User: The target here is the sporulation protein YabP from Halobacteroidaceae, possibly only one domain of it, and the binder is a nanobody. How does the starting design sit on it?
Target sequence: MEDNKEQKLTLSNREYLELTGVTEVINFTEDAILLESNLGNLTISGENLHVKHLDLENSQLVVTGYVTELKYNQEGKAENFIKRLFK
Starting nanobody: QVQLVESGGGSVQAGGSLRLSCAASGNTSNLLALGWFRQGPGKEREGVASIATLSGKTYYTDSVKGRFTISQDNAKNTIYLQMNSLKPEDTAMYFCAGSPSARRSQIRPERYQYWGRGTQVTVSS

Structure prediction before any mutation:
């Protein structure tokens, strides 16, 4: 698989999520899915979440269920905050 | 909670075949990988074969490639290990394991959260 920075996220009706660029599923429950992706770690939160399709060779994930939060956890935000305090 | 129950172990002469089964029950919808592991006398537990439950992609350790085949049923909560051309060095306790995580080439035991009690396979010369 090539290193690919491209990621596409499509959320339909808050019930059907398609995501490319997924490199690992860290943990999966009906309330939360923790992911590694080519653009950083991502948490999907919701209710009755199910993984409908997962193909790590093509970096594809499809999740169903009711989505309440999509959060990218990017390193560097805490670092940038600290830099502003110490300038 | 997930329960994994292995069956199909036994004794066989070298060159023979055995087929192991592992039935998963309980909250199995979160299992993204299932696999077979083994532990010989005085050795660490090692990965043998695994399957990504949604895609069907399989992985094997080098020592069993071409001889062992992992598969799953249509409901994806039972896996099998067909073991052909068995050798004395295949003698071990064989464990079924499952994981709510997924990555490529997932045959490392530390990646698995649920474990069966194991079934003994003994291959005599």
């Amino acid at each position: 698989m090539e290193d690919n920075k491209e990621q596409k996220l499509t959320l339909s009706n808050r019930e059907y999520l398609e995501l490319t660029g997924v490199t690992e599923v860290i943990n999966f429950t009906e309330d939360a899915i923790l992911l590694e992706s080519n653009l950083g770690n991502l948490t999907i939160s919701g209710e009755n979440l199910h993984v409908k399709h997962l193909d790590l060779e093509n970096s594809q994930l499809v999740v169903t269920g009711y989505v309440t939060e999509l959060k990218y956890n990017q390193e560097g935000k805490a670092e940038n905050f600290i830099k502003r305090l110490f300038k | 909670q997930v329960q994994l129950v292995e069956s199909g172990g036994g004794s066989v002469q070298a060159g023979g075949s055995l087929r192991l089964s592992c039935a998963a029950s309980g909250n199995t919808s979160n299992l993204l990988a299932l696999g077979w592991f083994r532990q010989g006398p005085g050795k660490e537990r090692e990965g043998v074969a695994s399957i990504a439950t949604l895609s069907g992609k399989t992985y094997y350790t080098d020592s069993v490639k071409g001889r062992f085949t992992i598969s799953q049923d249509n409901a994806k909560n039972t896996i099998y290990l067909q073991m052909n051309s068995l050798k004395p060095e295949d003698t071990a306790m064989y464990f079924c394991a499952g994981s709510p995580s997924a990555r490529r080439s997932q045959i490392r035991p530390e990646r698995y959260q649920y474990w069966g009690r194991g079934t003994q396979v003994t291959v005599s010369s």

Expert: Every structure and every effect on binding discussed here is computed, taken from how a structure prediction model scores the interface; none is measured. Residues are numbered sequentially along each chain. In the starting model, the nanobody's three CDR loops lie against target strands and a nearby loop. In CDR1, Asn30 packs against the target's Phe28, and Leu32 against its Val25 and Phe28. In CDR2, Leu54 meets the target's Val51, and Lys57 its Glu57. CDR3 pairs backbone to backbone with the target, through Pro100 to Phe28 and Ala102 to Val25. Nearby, Arg103 packs on the target's Glu24, Arg104 packs on Glu57, and Arg111 forms a salt bridge with Glu24.

User: Take the mutant with p.Leu32Val in CDR1 and p.Leu54Tyr in CDR2. Could you say whether the binder then attaches to the target better than before?

Expert: No, it is predicted to attach less well than the starting design, which stays the current lead. Leu32 covers the target's Val25 and Phe28, and Leu54 covers Val51; the model places neither replacement with confidence. Valine is smaller than leucine and may fill the space at 32 less fully, though the two mutations are not separated.

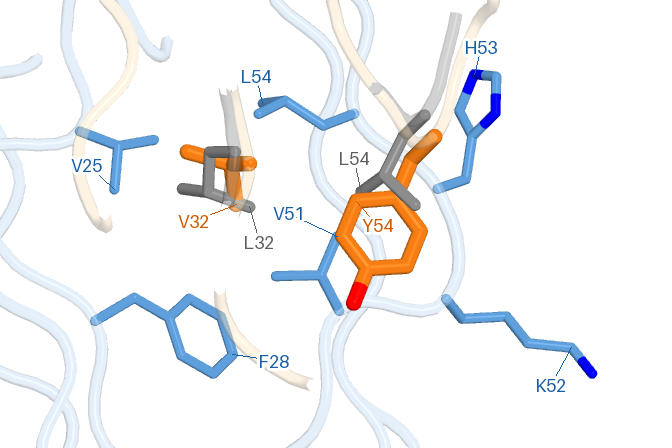
Close-up of p.Leu32Val and p.Leu54Tyr near target residues Val25, Phe28, Val51 and Leu54, with the old side chains gray, the new ones orange and the target's blue. The close-ups each come from a single predicted structure, whose polar contacts are dashed; the text counts only contacts that most of the models share.

User: Back to the current lead, now with p.Asn30Arg and p.Leu32Phe in CDR1 plus p.Arg111Asp and p.Gln113Asp in CDR3. Is that variant worth pursuing for binding?

Expert: No, it is predicted to bind worse, so the lead is unchanged. Before the change, Asn30 and Leu32 pack on the target's Phe28, Leu32 also reaches Val25, Arg111 pairs with Glu24, and Gln113 only grazes Asn27. None of the four new residues gets a reliable position. Phenylalanine's bulkier ring may fit poorly where Leu32 sits, but four mutations together leave the cause open.

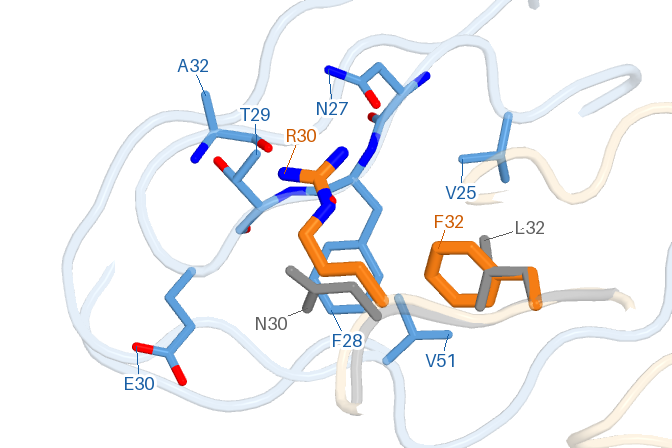
Close-up of p.Leu32Phe and p.Asn30Arg, laid onto the earlier design's pose, near target residues Val25, Phe28, Thr29 and Val51.

User: Would p.Leu32Pro in CDR1 with p.Pro100Glu in CDR3 be considered an affinity-maturing change?

Expert: No, the prediction is that it erodes affinity, and the lead stands. Leu32 packs on the target's Val25 and Phe28, while Pro100 bonds to Phe28 through its backbone. The model is unsure where both new residues go. Proline is rigid and lacks leucine's longer, flexible side chain, which may cost contact at 32; the share owed to Glu100 is unknown.

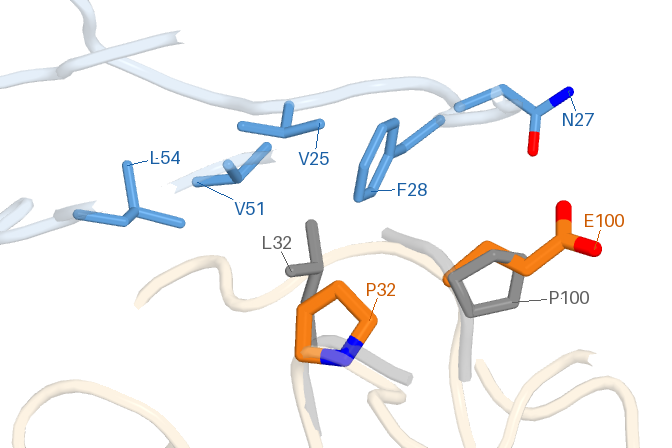
Close-up of p.Leu32Pro and p.Pro100Glu, laid onto the earlier design's pose, near target residues Val25, Phe28 and Val51.

User: Rank the mutant with p.Asn30Met, p.Leu32Phe, p.Pro100Asn and p.Arg111Tyr against the current lead: which binds the target more strongly?

Expert: The current lead is predicted to bind more strongly. The residues being replaced supply packing on the target's Phe28 from Asn30 and Leu32, packing on Val25 from Leu32, a backbone bond to Phe28 from Pro100, and a salt bridge to Glu24 from Arg111. The model commits to no placement for their successors. Phe32 may again be too bulky, but this mutant cannot single it out.

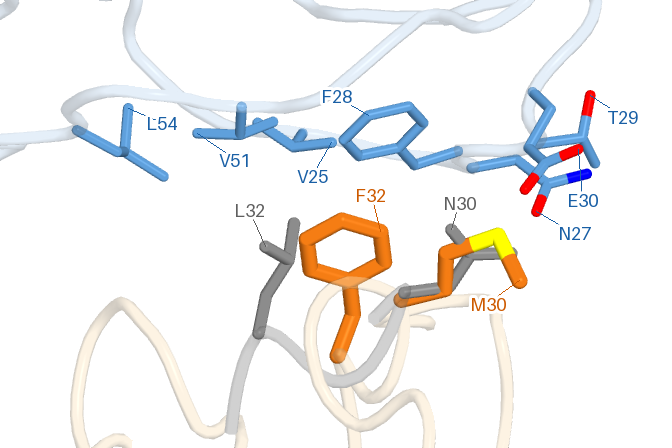
Close-up of p.Leu32Phe and p.Asn30Met near target residues Val25, Phe28, Thr29 and Val51.

User: Now p.Leu54Asn in CDR2, with p.Arg103Gln and p.Arg104Thr in CDR3, on the same lead. Does the binder attach better than before?

Expert: No, the model expects it to attach less well, and the lead holds. Leu54 packs on the target's Val51, while Arg103 and Arg104 lie against its Glu24 and Glu57. The new side chains have no dependable placement. Glutamine and threonine carry no charge, so the likely loss is the attraction between two arginines and two acidic residues, with Asn54 as a possible contributor.

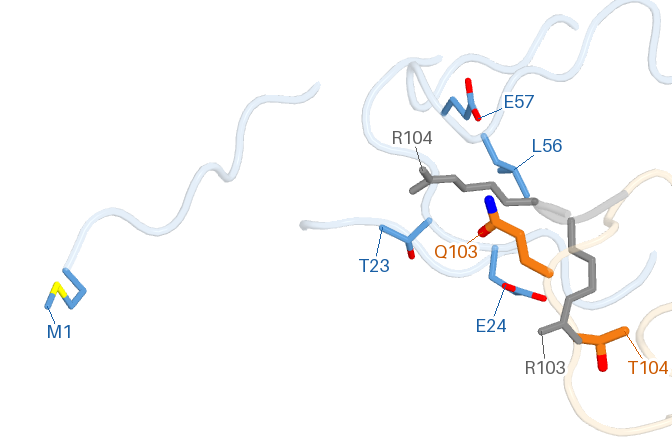
Close-up of p.Arg103Gln and p.Arg104Thr near target residues Glu24, Leu56 and Glu57.

User: Is the variant with p.Ala52Leu in CDR2 and p.Pro100Gln and p.Tyr112Phe in CDR3 worth pursuing for binding?

Expert: Yes, it is predicted to bind better, and all three mutations carry forward in the new lead. Ala52 has no steady partner, whereas Leu52 packs on the target's Leu56. Gln100 keeps the backbone bond to Phe28, and position 112 has no steady contact before or after. The binder's Leu54, itself unmutated, now also packs on the target's His53 and Leu54. The added greasy surface at 52 plausibly helps, but the three mutations are not tested apart.

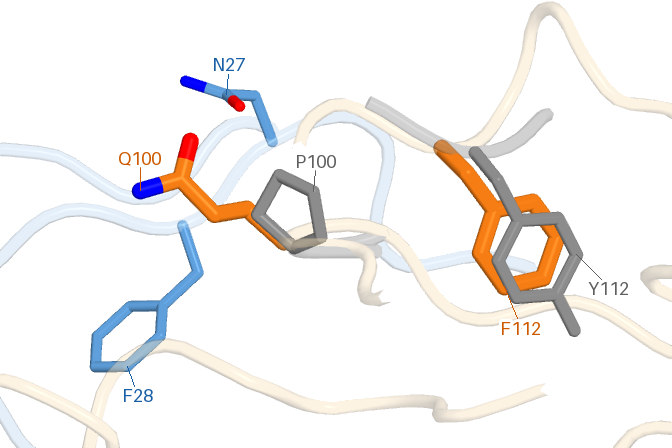
Close-up of p.Pro100Gln and p.Tyr112Phe near target residues Asn27 and Phe28.

User: On that new lead, would p.Asn30Lys, p.Ser55Leu, p.Lys57Asn and p.Ala102Phe together be considered affinity-maturing?

Expert: No, they are predicted to erode affinity, and by a large margin; the lead stays. Asn30 packs on the target's Phe28, Ser55 lightly touches Leu54, Lys57 forms a salt bridge with Glu57, and Ala102 pairs through its backbone with Val25. No replacement is placed confidently. A large phenylalanine may disturb the close backbone pairing at 102, though three other mutations share the blame.

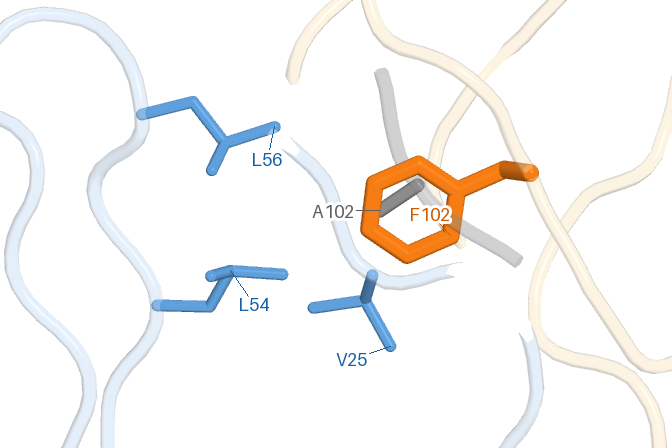
Close-up of p.Ala102Phe near target residues Val25, Leu54 and Leu56.

User: Rank p.Ser29Arg with p.Ala102Ser against the current lead. Which is the stronger binder?

Expert: The lead is, by a wide predicted margin. Ser29 in CDR1 makes only light contact with the target's Phe28, Glu30 and His50, and Ala102 holds its backbone bond to Val25. Neither new residue is confidently positioned. Serine is nearly as small as alanine, so bulk at 102 is no explanation here, and the contacts do not show which mutation does the harm.

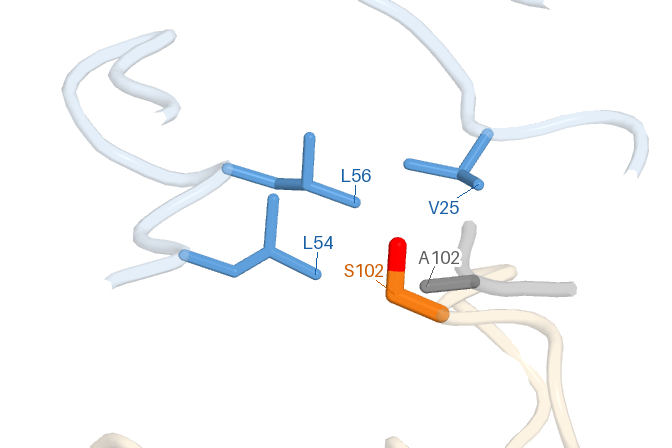
Close-up of p.Ala102Ser near target residues Val25, Leu54 and Leu56.

User: What about two aromatics in CDR3, p.Gln100Trp and p.Ser101Phe? Does the binder attach better than the current lead?

Expert: No, it is predicted to attach far less well, so the lead remains. Gln100 bonds to the target's Phe28 through its backbone, and Ser101 uses its side chain to bond to the backbone of Ile26. Both aromatic residues lack a trustworthy position. Phenylalanine's side chain cannot hydrogen-bond as serine's does, which probably matters, although Trp100 arrives at the same time.

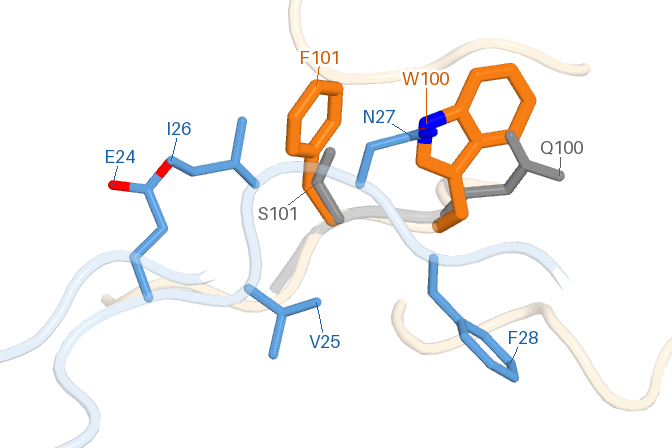
Close-up of p.Gln100Trp and p.Ser101Phe, laid onto the earlier design's pose, near target residues Val25, Ile26 and Phe28.

User: Is the mutant with p.Leu54Val, p.Ala102Met and p.Arg104Tyr worth pursuing for binding?

Expert: No, it is predicted to bind far worse than the lead, which is kept. Leu54 packs on the target's Val51, His53 and Leu54, Ala102 pairs with Val25 through its backbone, and the side chain of Arg104 bonds to the backbone of Leu56. All three successors are placed without confidence. Tyrosine lacks arginine's positive charge, a plausible handicap close to the acidic Glu57, but the mutations cannot be told apart.

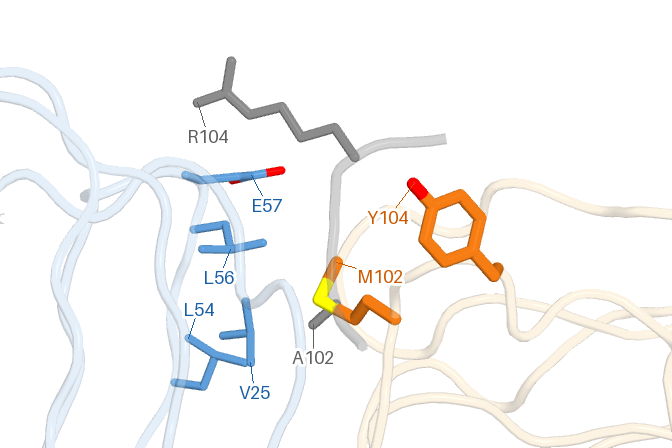
Close-up of p.Ala102Met and p.Arg104Tyr near target residues Val25, Leu56 and Glu57.

User: Next, p.Leu54His and p.Lys57Thr in CDR2 with p.Ile107Leu and p.Arg111Glu in CDR3. Would that be an affinity-maturing change?

Expert: Yes, it is predicted to mature affinity, and the four mutations join the lead. His54 still packs on the target's Val51 and Leu54, though no longer on His53. Two salt bridges disappear, Lys57 to Glu57 and Arg111 to Glu24; Thr57 only grazes Glu57, and Glu111 has no steady partner. Position 107 touches nothing steadily before or after. Elsewhere, the Gln100 side chain gains a bond to the backbone of Phe28, and Ala102 now packs on Val25. These gains may offset the lost bridges, but the contacts do not settle it.

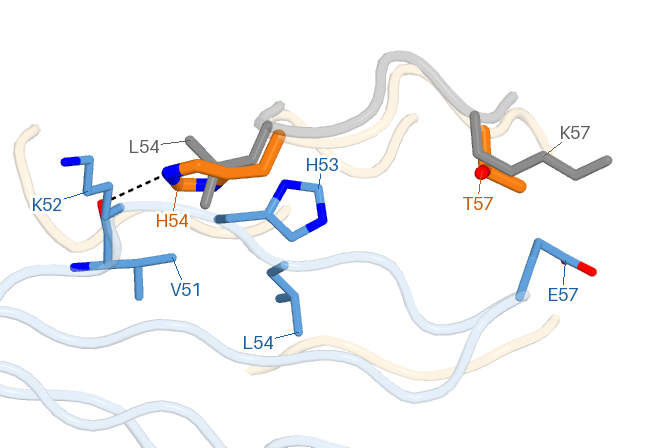
Close-up of p.Leu54His and p.Lys57Thr near target residues Val51, His53, Leu54 and Glu57.

User: Rank p.Asn27His with p.Asn30Ile, both in CDR1, against this updated lead. Which binds more strongly?

Expert: The mutant is predicted to bind more strongly, and both mutations carry forward. Asn27 only brushes the target's Glu30, and His27 has no steady contact. Asn30 packs on Phe28 and Thr29; Ile30 keeps Phe28 and gives up Thr29. Isoleucine is hydrophobic where asparagine is polar, so it may suit the aromatic Phe28 better, though His27's share is not isolated.

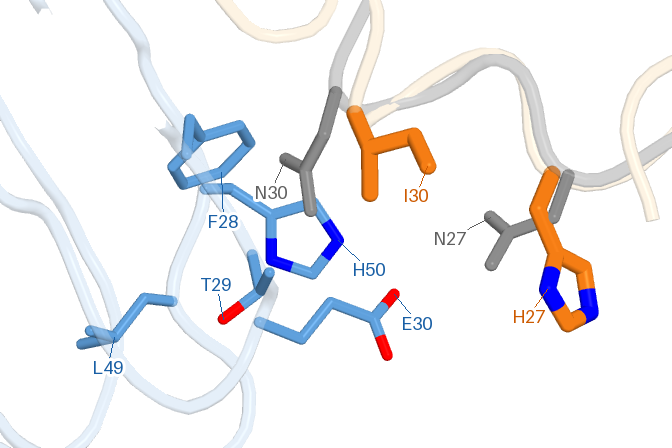
Close-up of p.Asn30Ile and p.Asn27His near target residues Phe28, Thr29, Glu30 and His50.

User: With those in place, does p.Leu32Arg in CDR1 plus p.Ser55Lys in CDR2 make the binder attach better?

Expert: No, the prediction is that it attaches far less well, and the lead stays. Leu32 now packs on the target's Val25, Phe28 and Val51, and Ser55 sits against Asp55. The model cannot settle either new side chain. Lysine near an aspartate sounds favorable, but a charged arginine probably suits the hydrophobic patch under position 32 badly.

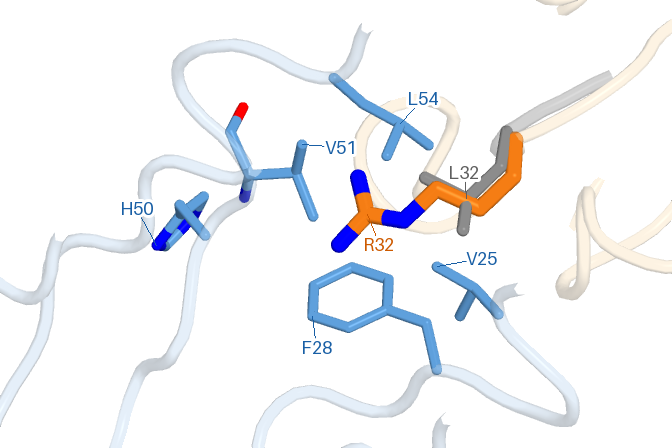
Close-up of p.Leu32Arg, laid onto the earlier design's pose, near target residues Val25, Phe28 and Val51.

User: Is p.Ser101Phe combined with p.Arg104Tyr, both in CDR3, worth pursuing for binding?

Expert: No, it is predicted to bind far worse, leaving the lead as it is. Ser101's side chain bonds to the backbone of the target's Ile26. Arg104's does the same with Leu56 and also forms a salt bridge with Glu57. Neither aromatic replacement is confidently placed. Phenylalanine cannot make serine's hydrogen bond and tyrosine cannot replace arginine's charge, so both probably contribute.

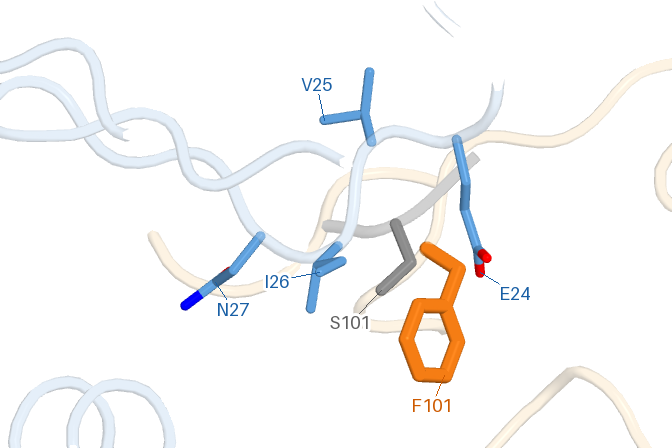
Close-up of p.Ser101Phe near target residues Glu24, Val25, Ile26 and Asn27.

User: Would p.Leu32Trp, p.Tyr59Gln and p.Ser101Arg be considered affinity-maturing on this lead?

Expert: No, they are predicted to erode affinity heavily, and the lead is retained. Leu32 packs on the target's Val25, Phe28 and Val51, Tyr59 in CDR2 merely skims Glu57, and Ser101 bonds to the backbone of Ile26. The new trio has no reliable placement. Tryptophan and arginine are both much larger than the residues they replace, so crowding is a reasonable suspicion, not a demonstrated cause.

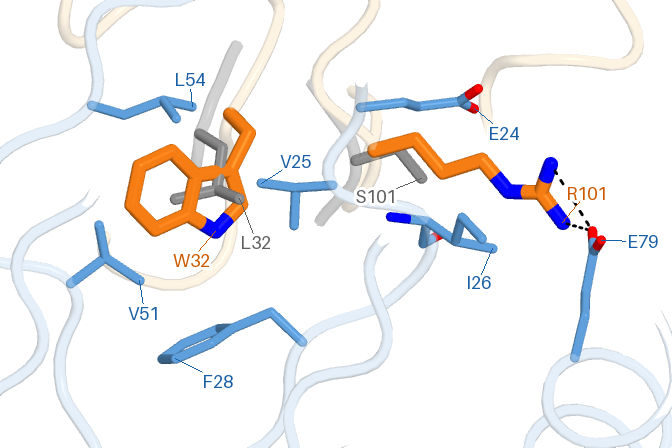
Close-up of p.Leu32Trp and p.Ser101Arg near target residues Val25, Ile26, Phe28 and Val51.

User: Rank the mutant with p.Leu52Tyr, p.Ser55His, p.Ala102Gly and p.Arg104Leu against the current lead.

Expert: The current lead is predicted to be much the stronger binder. Leu52 packs on the target's Leu56, Ser55 on Asp55, Ala102 pairs with Val25 through its backbone, and Arg104 holds both the Leu56 backbone and Glu57. Confidence is lacking for all four replacements. Leucine at 104 can form neither the hydrogen bond nor the salt bridge, a likely part of the loss, with the other three mutations unresolved.

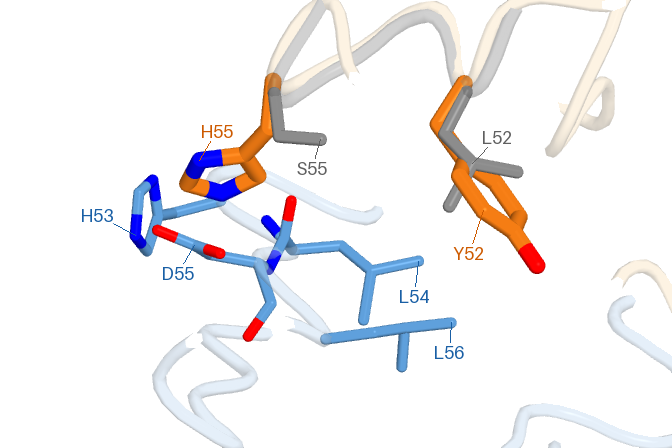
Close-up of p.Ser55His and p.Leu52Tyr, laid onto the earlier design's pose, near target residues His53, Asp55 and Leu56.

User: So which design comes out best, and what does this target want from a binder?

Expert: The best is the lead that has stood since p.Asn27His and p.Asn30Ile joined. It also carries Leu52, His54, Thr57, Gln100, Leu107, Glu111 and Phe112, and it is predicted to bind far better than the starting design, with a confidently modelled interface.
Final design: QVQLVESGGGSVQAGGSLRLSCAASGHTSILLALGWFRQGPGKEREGVASILTHSGTTYYTDSVKGRFTISQDNAKNTIYLQMNSLKPEDTAMYFCAGSQSARRSQLRPEEFQYWGRGTQVTVSS

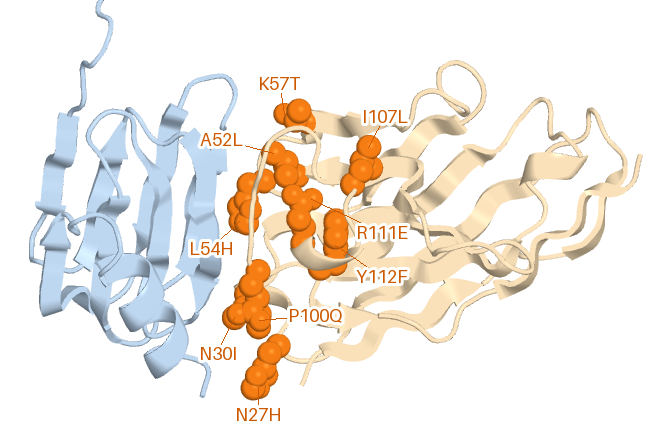
The whole final complex, with the target pale blue, the binder pale orange and the side chains that differ from the start shown as orange spheres.

User: And the lessons, position by position?

Expert: The predictions favor a hydrophobic CDR1 over the target's Val25, Phe28 and Val51. Keep leucine at 32: valine, phenylalanine, proline, arginine and tryptophan all appear only in weaker mutants, though always with other mutations. Isoleucine at 30 fits the gain seen there.

In CDR2, Leu52 on the target's Leu56 and His54 on Val51 and Leu54 belong to the improved designs. Small Ser55 beside Asp55 is best left alone, since leucine, lysine and histidine all come with large predicted losses.

CDR3 carries much of the polar contact. Gln100 holds Phe28 through both backbone and side chain. Ser101 reaches the backbone of Ile26, and phenylalanine or arginine there accompanies large losses. Ala102 pairs with Val25, and no substitute tried, larger or smaller, comes with a gain. Arg103 and Arg104 answer the acidic Glu24 and Glu57, so their positive charge looks worth keeping.

Not every charge pair matters equally: the salt bridges from Lys57 and Arg111 vanish in a mutant that is predicted to improve. Avoid bulk or charge at 32, and avoid trading away the side chains of Ser101 and Arg104. Because every mutant combines mutations, these are preferences, not proven single effects, and whether any of these designs really binds remains unknown.